The target is UPF0102 protein FD145_541, from the Cyanobacteriota/Melainabacteria group.

Target sequence: MGKESFQIGITGEIIAVEYLTQKGLSVIDRNFHSQQGEIDIIAKDGDIIVFVEVKYYSFRSYGSPLGSVRKSKRQSIIHAAQTFLYKKNLRQINCRFDVISIYRDSGGKTNIDYIKDAFYVN

Starting minibinder sequence: SQAEKEDLEMLPLLTNALRRAIREAKEKGEDVKQVIRAHYERLVKFLRFPENKRRLERAKERFLAEQ

Here is the predicted structure of the unmutated complex.
């Protein structure tokens, strides 16, 4: 994994943080790690705690709907979210799981798609 | 055109993202000028039109001068 690959990931995350801020969310944590998984961004939308996964592409991947998250990744994110809430003593808090997809379409236009409630706890 | 308008609408986001990267680099004790240049090269690729790329470049130069 080279420096450019790492820096591209960081650039995508910082764009997502700024995007969410412009949408009125308050970013409260980033790159939260637990033994079960990771969460890219944790934010507040009013009283709602929002767990955000950031997807970055140089172009849209075929076969994947925008905002989709594989089942195993969803479970990993959900477990990390539960760990975060436990560590912060946040009980009886409304939560949701969002996705930001950053990609370039075939015309070269960069798109940022923000999908609220991209998946749920099962 | 609409494409130029959409491109121009990205500029505040990209400029503020660069400013945020600078703030974070300072907090981490990183080489801020290197961070500015590295992020700029990736951020400018989000713009399509030369006029808007030039506007982001001017922001980069201002940020470099402030360091």
């Amino acid at each position: 994994m080279g420096k450019e690959s790492f820096q591209i990931g960081i650039t995508g995350e910082i764009i997502a943080v700024e995007y969410l801020t412009q949408k009125g969310l308050s970013v409260i944590d980033r790159n939260f790690h637990s033994q079960q998984g990771e969460i890219d961004i944790i934010a507040k939308d009013g009283d709602i705690i929002v767990f955000v996964e950031v997807k970055y592409y140089s172009f849209r991947s075929y076969g994947s709907p925008l905002g989709s998250v594989r089942k195993s990744k969803r479970q990993s994110i959900i477990h990390a979210a539960q760990t975060f809430l436990y560590k912060k003593n946040l009980r009886q808090i409304n939560c949701r799981f969002d996705v930001i997809s950053i990609y370039r379409d075939s015309g070269g236009k960069t798109n940022i798609d923000y999908i609220k409630d991209a998946f749920y706890v099962n | 055109s609409q494409a130029e308008k959409e491109d121009l609408e990205m500029l505040p986001l990209l400029t503020n993202a660069l400013r945020r990267a600078i703030r974070e680099a300072k907090e981490k004790g990183e080489d801020v000028k290197q961070v500015i240049r590295a992020h700029y090269e990736r951020l400018v690729k989000f713009l399509r039109f030369p006029e808007n790329k030039r506007r982001l470049e001017r922001a980069k130069e201002r940020f470099l001068a402030e360091q």

All structures and binding outcomes described here are computational predictions, and none has been measured.

The first variant changes phenylalanine 46 to glutamine in the binder's second helix, where the ring rests against target Ile15, Tyr56, Ile102 and Thr110. It scores far below the starting sequence. No reliable binding pose emerges, probably because a polar amide cannot replace an aromatic ring in this largely hydrophobic site.

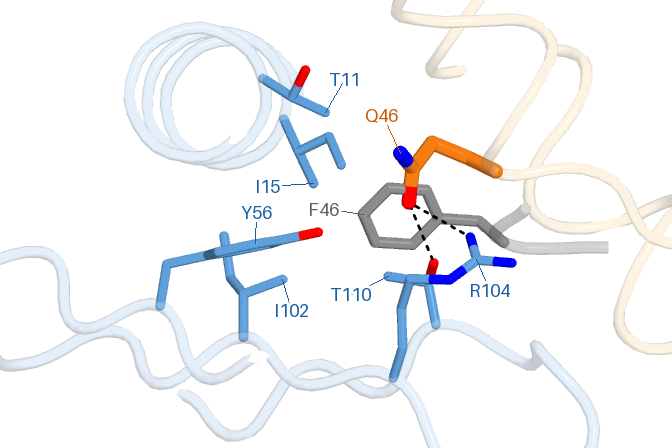
Phenylalanine 46 to glutamine near target Ile15, Tyr56, Ile102 and Thr110, with the old side chain gray, the new one orange and target residues blue. Each close-up shows one of several predicted models, with close polar atoms joined by dashes; the text follows the consensus of the predictions, so the two can differ.

Also in helix 2, alanine 38 to aspartate is paired with arginine 42 to proline. Ala38 grazes target Gln7, while Arg42 contacts target Gln7, Ile8 and Thr11 and forms a salt bridge with Glu4. The predicted effect is positive, and this variant becomes the parent sequence, the basis for further substitutions. Asp38 makes a backbone hydrogen bond with Gln7, Pro42 retains the packing, and binder Lys45 takes over the salt bridge. Proline usually strains a helix but appears tolerated here; neither substitution can be credited alone.

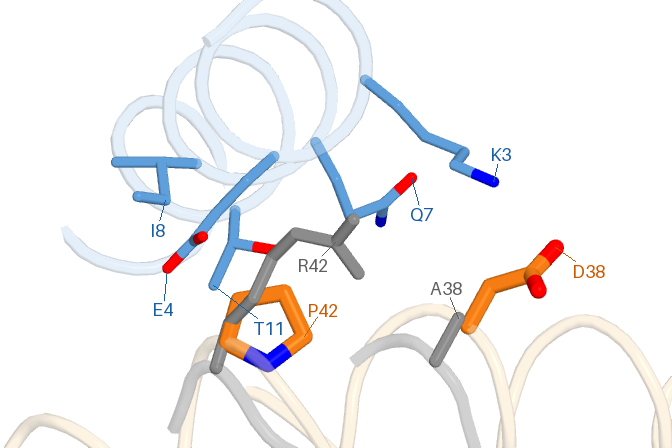
Alanine 38 to aspartate and arginine 42 to proline, with target Glu4, Gln7, Ile8 and Thr11.

Arginine 20 to lysine, in helix 1, is combined with phenylalanine 46 to glutamine. Arg20 lies against target Ile14 and Val17, pairs with Glu18 and hydrogen-bonds to Thr21, while Phe46 occupies its hydrophobic site. The variant underperforms badly in silico. It cannot be placed with confidence, which the loss of Phe46 alone could explain.

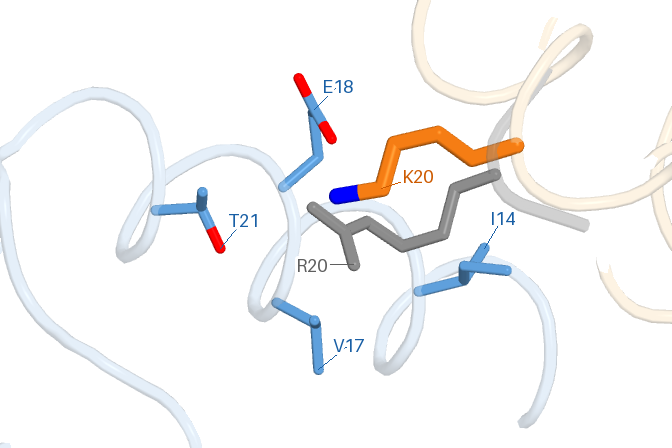
Arginine 20 to lysine, overlaid on the parent pose beside target Ile14, Val17, Glu18 and Thr21.

Leucine 43 to methionine alters a helix 2 residue that touches target Thr11 and Ile15. The modelled interaction gets much stronger, and Met43 joins the parent sequence. It keeps the same partners, while binder Met10 gains target Ile112, binder Ala17 gains target Glu18, and some other contacts disappear. The flexible, unbranched side chain may let both helices settle more comfortably.

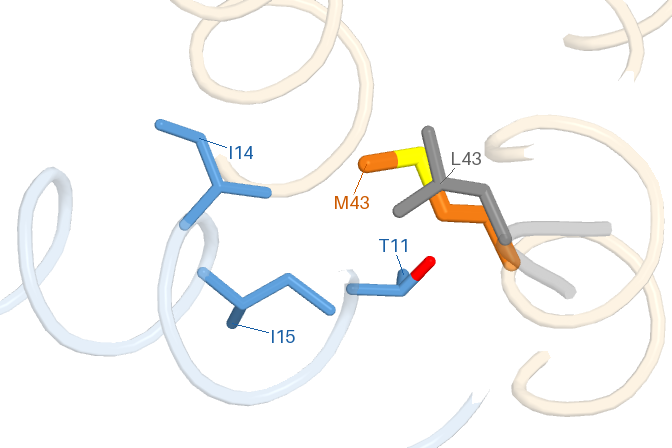
Leucine 43 to methionine, with target Thr11, Ile14 and Ile15.

In helix 1, alanine 17 to leucine replaces a methyl group lying against target Ile15 and Glu18. The substitution is computed to be highly unfavorable. No dependable pose is found, suggesting that binder and target helices approach too closely here to admit leucine.

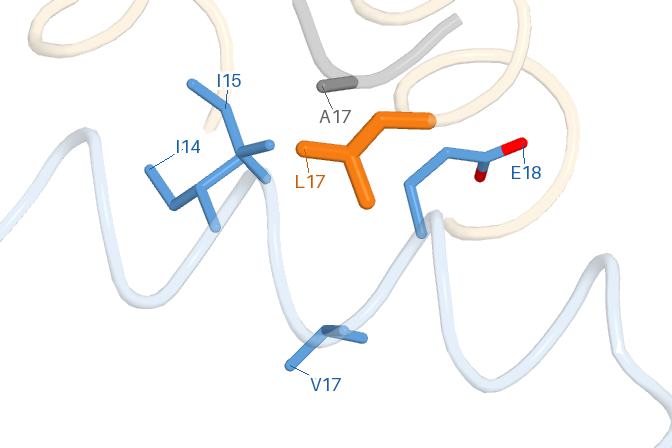
Alanine 17 to leucine, with target Ile14, Ile15, Val17 and Glu18.

Histidine 39 to isoleucine changes a helix 2 residue that contacts target Ile10 and Thr11 and hydrogen-bonds to the latter. This variant scores far below the parent sequence. Its placement is uncertain, plausibly because isoleucine offers neither the flat ring nor its hydrogen bond.

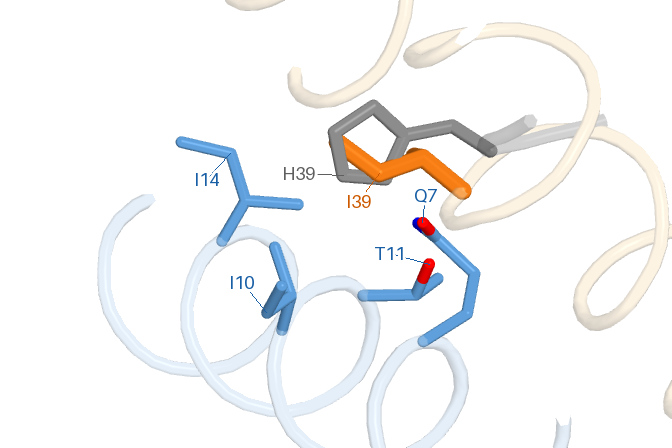
Histidine 39 to isoleucine, overlaid on the parent pose beside target Ile10, Thr11 and Ile14.

The next variant carries asparagine 16 to glutamate and glutamate 24 to asparagine, both in helix 1. Asn16 touches target Glu18, and Glu24 forms a salt bridge with target Arg30. The predicted effect is negative. Glu16 puts a like charge beside Glu18, and Asn24 gives up the salt bridge, so either electrostatic change could be responsible.

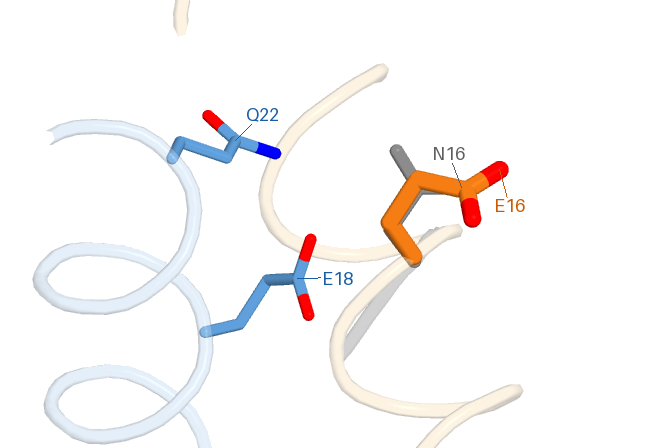
Asparagine 16 to glutamate, with target Glu18 and Gln22.

Leucine 13 to phenylalanine in helix 1 accompanies lysine 45 to leucine in helix 2. Leu13 sits against target Ile15, Glu18 and Tyr19, and Lys45 has a backbone hydrogen bond with target Arg104. The modelled interaction gets weaker. Phe13 also reaches target Gln22, and the Leu45 backbone bonds to that of target Thr110, but binder Met10 and Leu14 lose target Ile112 and Ile15, respectively. The larger ring may hold its neighbors off the surface, although its effect is not isolated.

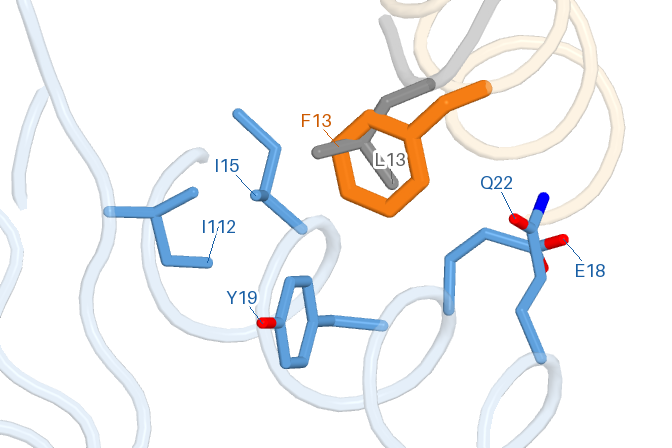
Leucine 13 to phenylalanine, with target Ile15, Glu18, Tyr19 and Gln22.

Leucine 13 to glycine and arginine 20 to histidine alter residues that both contact target Glu18, with Leu13 also covering target Ile15 and Tyr19. The pair is computed to be strongly unfavorable. No trustworthy pose results. Glycine removes side-chain packing and tends to destabilize helices, a likely cost to which histidine may add.

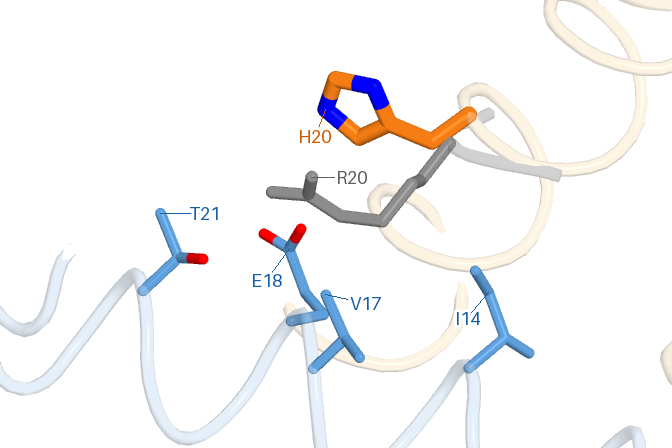
Arginine 20 to histidine, overlaid on the parent pose beside target Ile14, Val17, Glu18 and Thr21.

Histidine 39 to arginine is tried with phenylalanine 46 to tyrosine. His39 hydrogen-bonds to target Thr11, and Phe46 lies among target Ile15, Ile102 and Thr110. In silico, the variant greatly underperforms the parent sequence. Arg39 lacks the hydrogen bond, Tyr46 exchanges Ile102 for Thr11, and binder Met43 loses its packing. The longer arginine, the added hydroxyl or both may unseat helix 2.

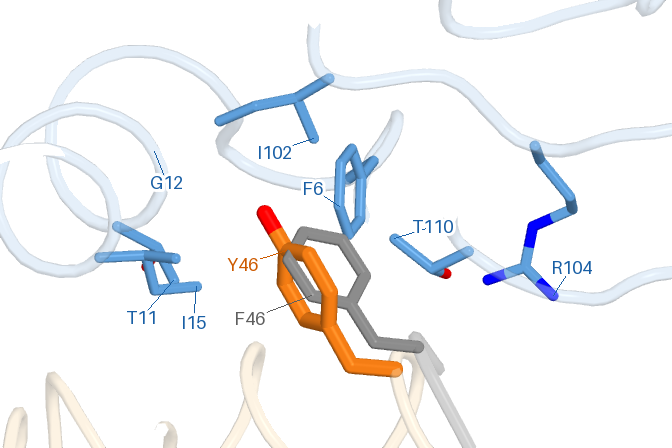
Phenylalanine 46 to tyrosine, with target Thr11, Ile15, Ile102 and Thr110.

Another variant joins alanine 21 to tryptophan with histidine 39 to isoleucine. Ala21, in helix 1, only brushes target Ile14, while His39 engages target Ile10 and Thr11. The predicted effect is strongly negative. The binder shifts: Ile39 moves onto Ile14, Trp21 makes little contact, and binder Leu13 and Ala17 leave target Ile15. Since Ile39 is already costly alone, tryptophan need not be the cause.

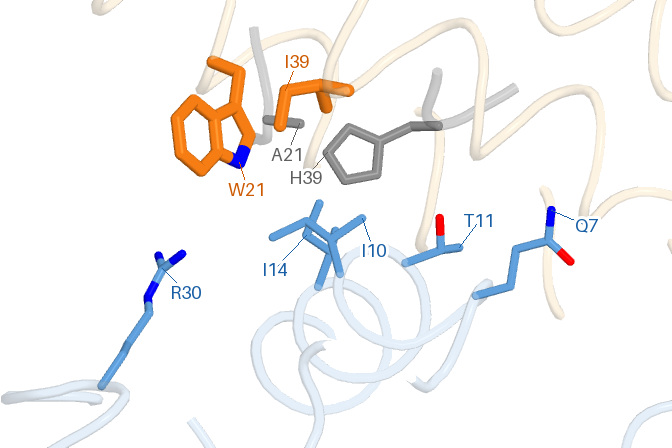
Alanine 21 to tryptophan and histidine 39 to isoleucine, with target Ile10, Thr11, Ile14 and Arg30.

Histidine 39 to valine and methionine 43 to glutamate change residues that share target Thr11 and touch target Ile10 and Ile15, respectively. The modelled interaction gets far weaker. The binder has no well-defined placement, perhaps because it both loses a hydrogen bond and brings a charge to a hydrophobic surface.

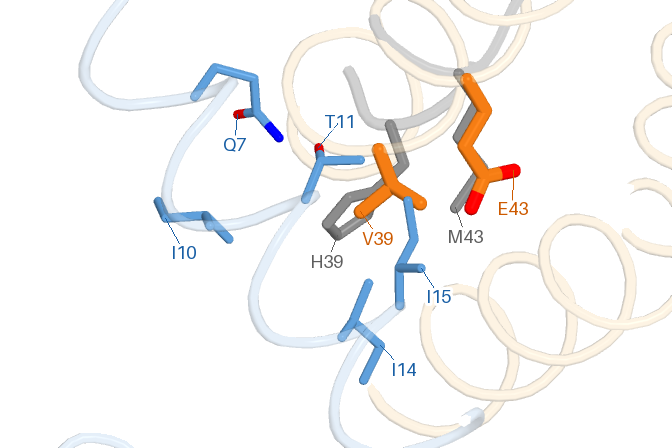
Histidine 39 to valine and methionine 43 to glutamate, overlaid on the parent pose beside target Ile10, Thr11 and Ile15.

Methionine 10 to leucine, in helix 1, comes with the reversion of methionine 43 to leucine. Met10 contacts target strand residues Thr110 and Ile112, and Met43 contacts target Thr11 and Ile15. The variant scores below the parent sequence. Leu10 loses Ile112, and binder Ala17 loses target Glu18. These contacts arrived with Met43, so the reversion may suffice to explain the result.

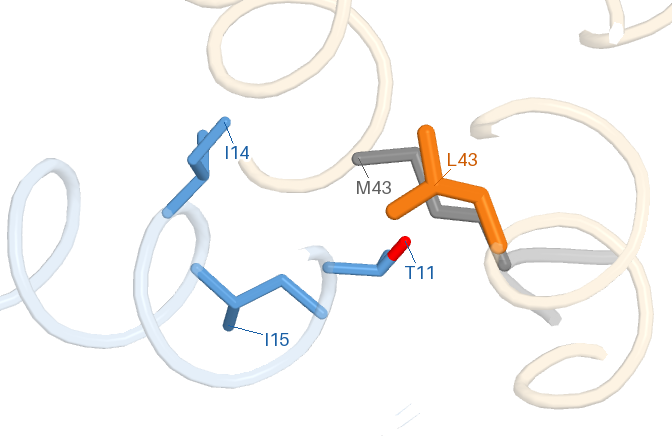
Methionine 43 to leucine, with target Thr11, Ile14 and Ile15.

Leucine 13 to glycine is next paired with aspartate 38 to glutamate. Leu13 covers target Ile15, Glu18 and Tyr19, while Asp38 touches target Gln7. This combination is computed to be very unfavorable. Like the earlier Gly13 variant, it yields no reliable pose, which implicates glycine without isolating it.

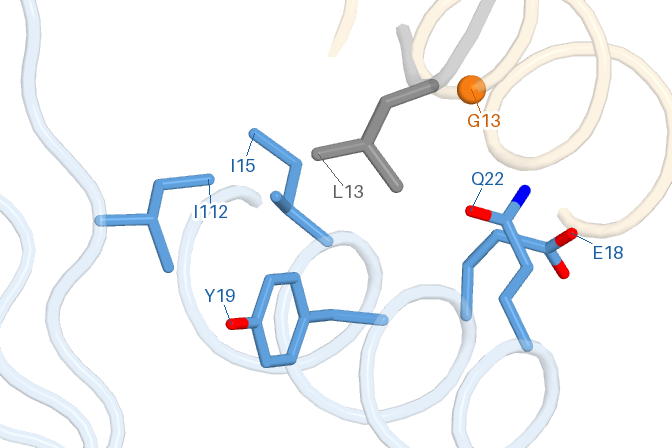
Leucine 13 to glycine, overlaid on the parent pose beside target Ile15, Glu18 and Tyr19.

Histidine 39 to valine is now made alone, at the contact with target Ile10 and Thr11. It underperforms in silico by a wide margin. The pose shifts, with Val39 on target Ile14 and binder Leu13 and Ala17 parted from target Ile15. The histidine's hydrogen bond to Thr11 probably helps hold the binder in register.

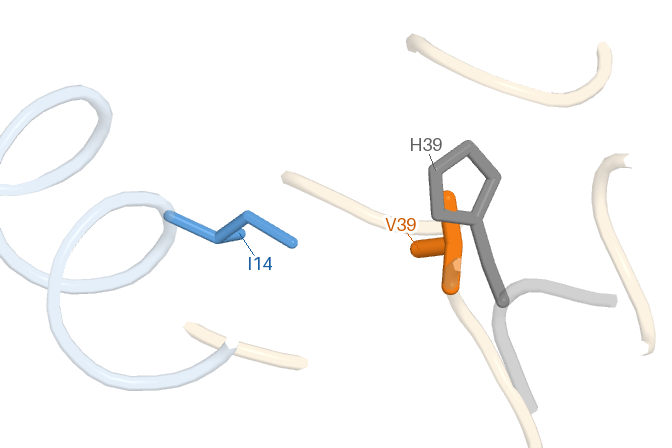
Histidine 39 to valine beside target Ile14, with the parent binder overlaid on the variant's pose.

Aspartate 38 to histidine is combined with arginine 48 to asparagine. Asp38 touches target Gln7, and Arg48, in the loop after helix 2, meets target Gly108 and Lys109. The variant scores about level with the parent sequence and is not carried forward. His38 only skims target Ile10 and Thr11, and Asn48 retains Lys109, suggesting that both positions are fairly tolerant.

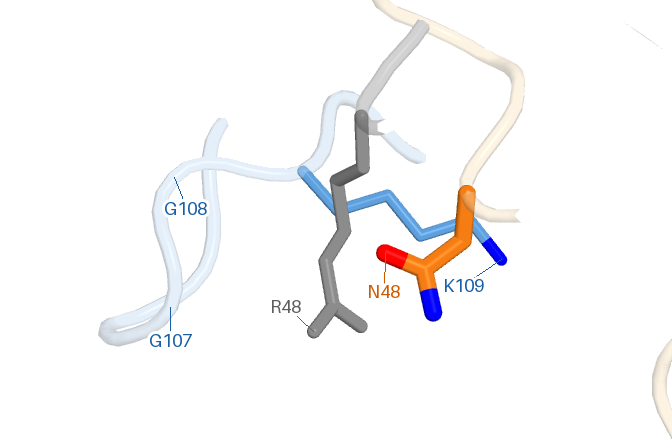
Arginine 48 to asparagine, with target Gly107, Gly108 and Lys109.

Arginine 20 to aspartate and glutamate 24 to phenylalanine replace the salt-bridge partners of target Glu18 and Arg30, respectively. The predicted effect is roughly neutral, and the parent sequence stands. Asp20 brings a like charge near Glu18, but Phe24 lies against target Ile14 and Arg30, and binder Glu6 gains a salt bridge with target Lys109. Gains may offset losses, or the original salt bridges may contribute little.

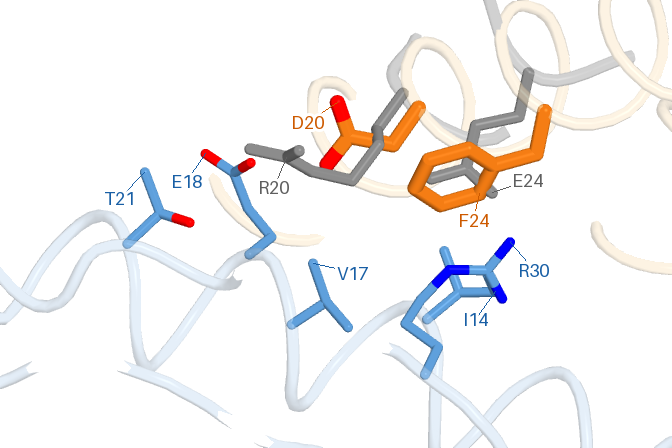
Arginine 20 to aspartate and glutamate 24 to phenylalanine, with target Ile14, Glu18 and Arg30.

Leucine 13 to valine accompanies lysine 45 to glycine. Leu13 contacts target Ile15, Glu18 and Tyr19, and Lys45 has its backbone hydrogen bond with target Arg104. The variant outperforms the parent sequence in silico, and both substitutions are kept. Val13 trades Ile15 for target Gln22, binder Glu9 makes a backbone hydrogen bond with Gln22, and binder Met10 reaches Tyr19. The Gly45 backbone bonds to that of target Thr110, but Leu45 made the same bond in a lower-scoring variant. The compact valine may let helix 1 sit closer, though the two effects cannot be separated.

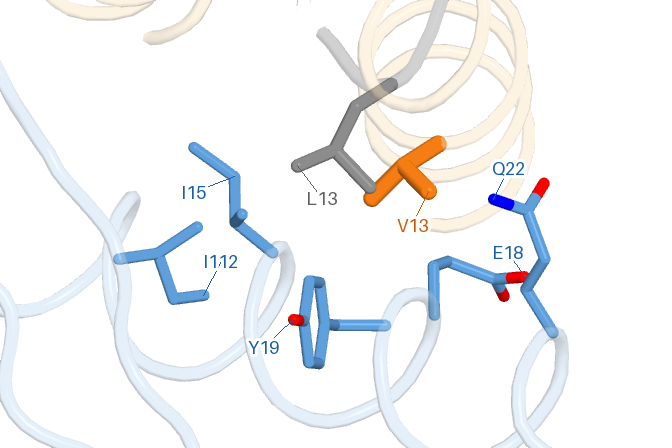
Leucine 13 to valine, with target Ile15, Glu18, Tyr19 and Gln22.

This variant is the best of the series, scoring far above the starting sequence with a confidently predicted interface. It carries the new residues Val13, Asp38, Pro42, Met43 and Gly45.

Final sequence: SQAEKEDLEMLPVLTNALRRAIREAKEKGEDVKQVIRDHYEPMVGFLRFPENKRRLERAKERFLAEQ

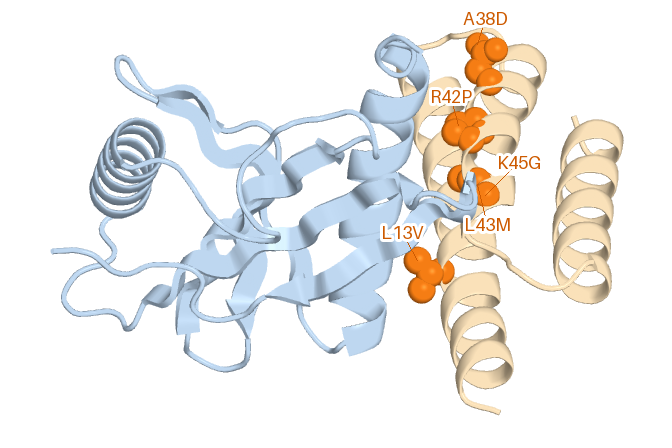
The final complex, with the target pale blue, the binder pale orange and side chains that differ from the start as orange spheres.

The predictions favor a binder that covers the target's helical surface around Thr11, Ile14 and Ile15 and extends to strand residues Ile102, Thr110 and Ile112. On binder helix 2, they favor histidine at 39 for its hydrogen bond, flexible methionine over leucine at 43, and a nonpolar phenylalanine ring at 46. On helix 1, they favor small alanine at 17 and, judging from paired substitutions, a modest aliphatic side chain at 13, with Met10 reaching target Tyr19 and Ile112. Binder positions 20, 24, 38, 42, 45 and 48 accept changes in at least some combinations.

The predictions argue most directly against glutamine at binder position 46, leucine at 17, and valine or isoleucine at 39. Less directly, they disfavor glycine or phenylalanine at 13, glutamate at 43, and glutamate at 16 beside the target's Glu18.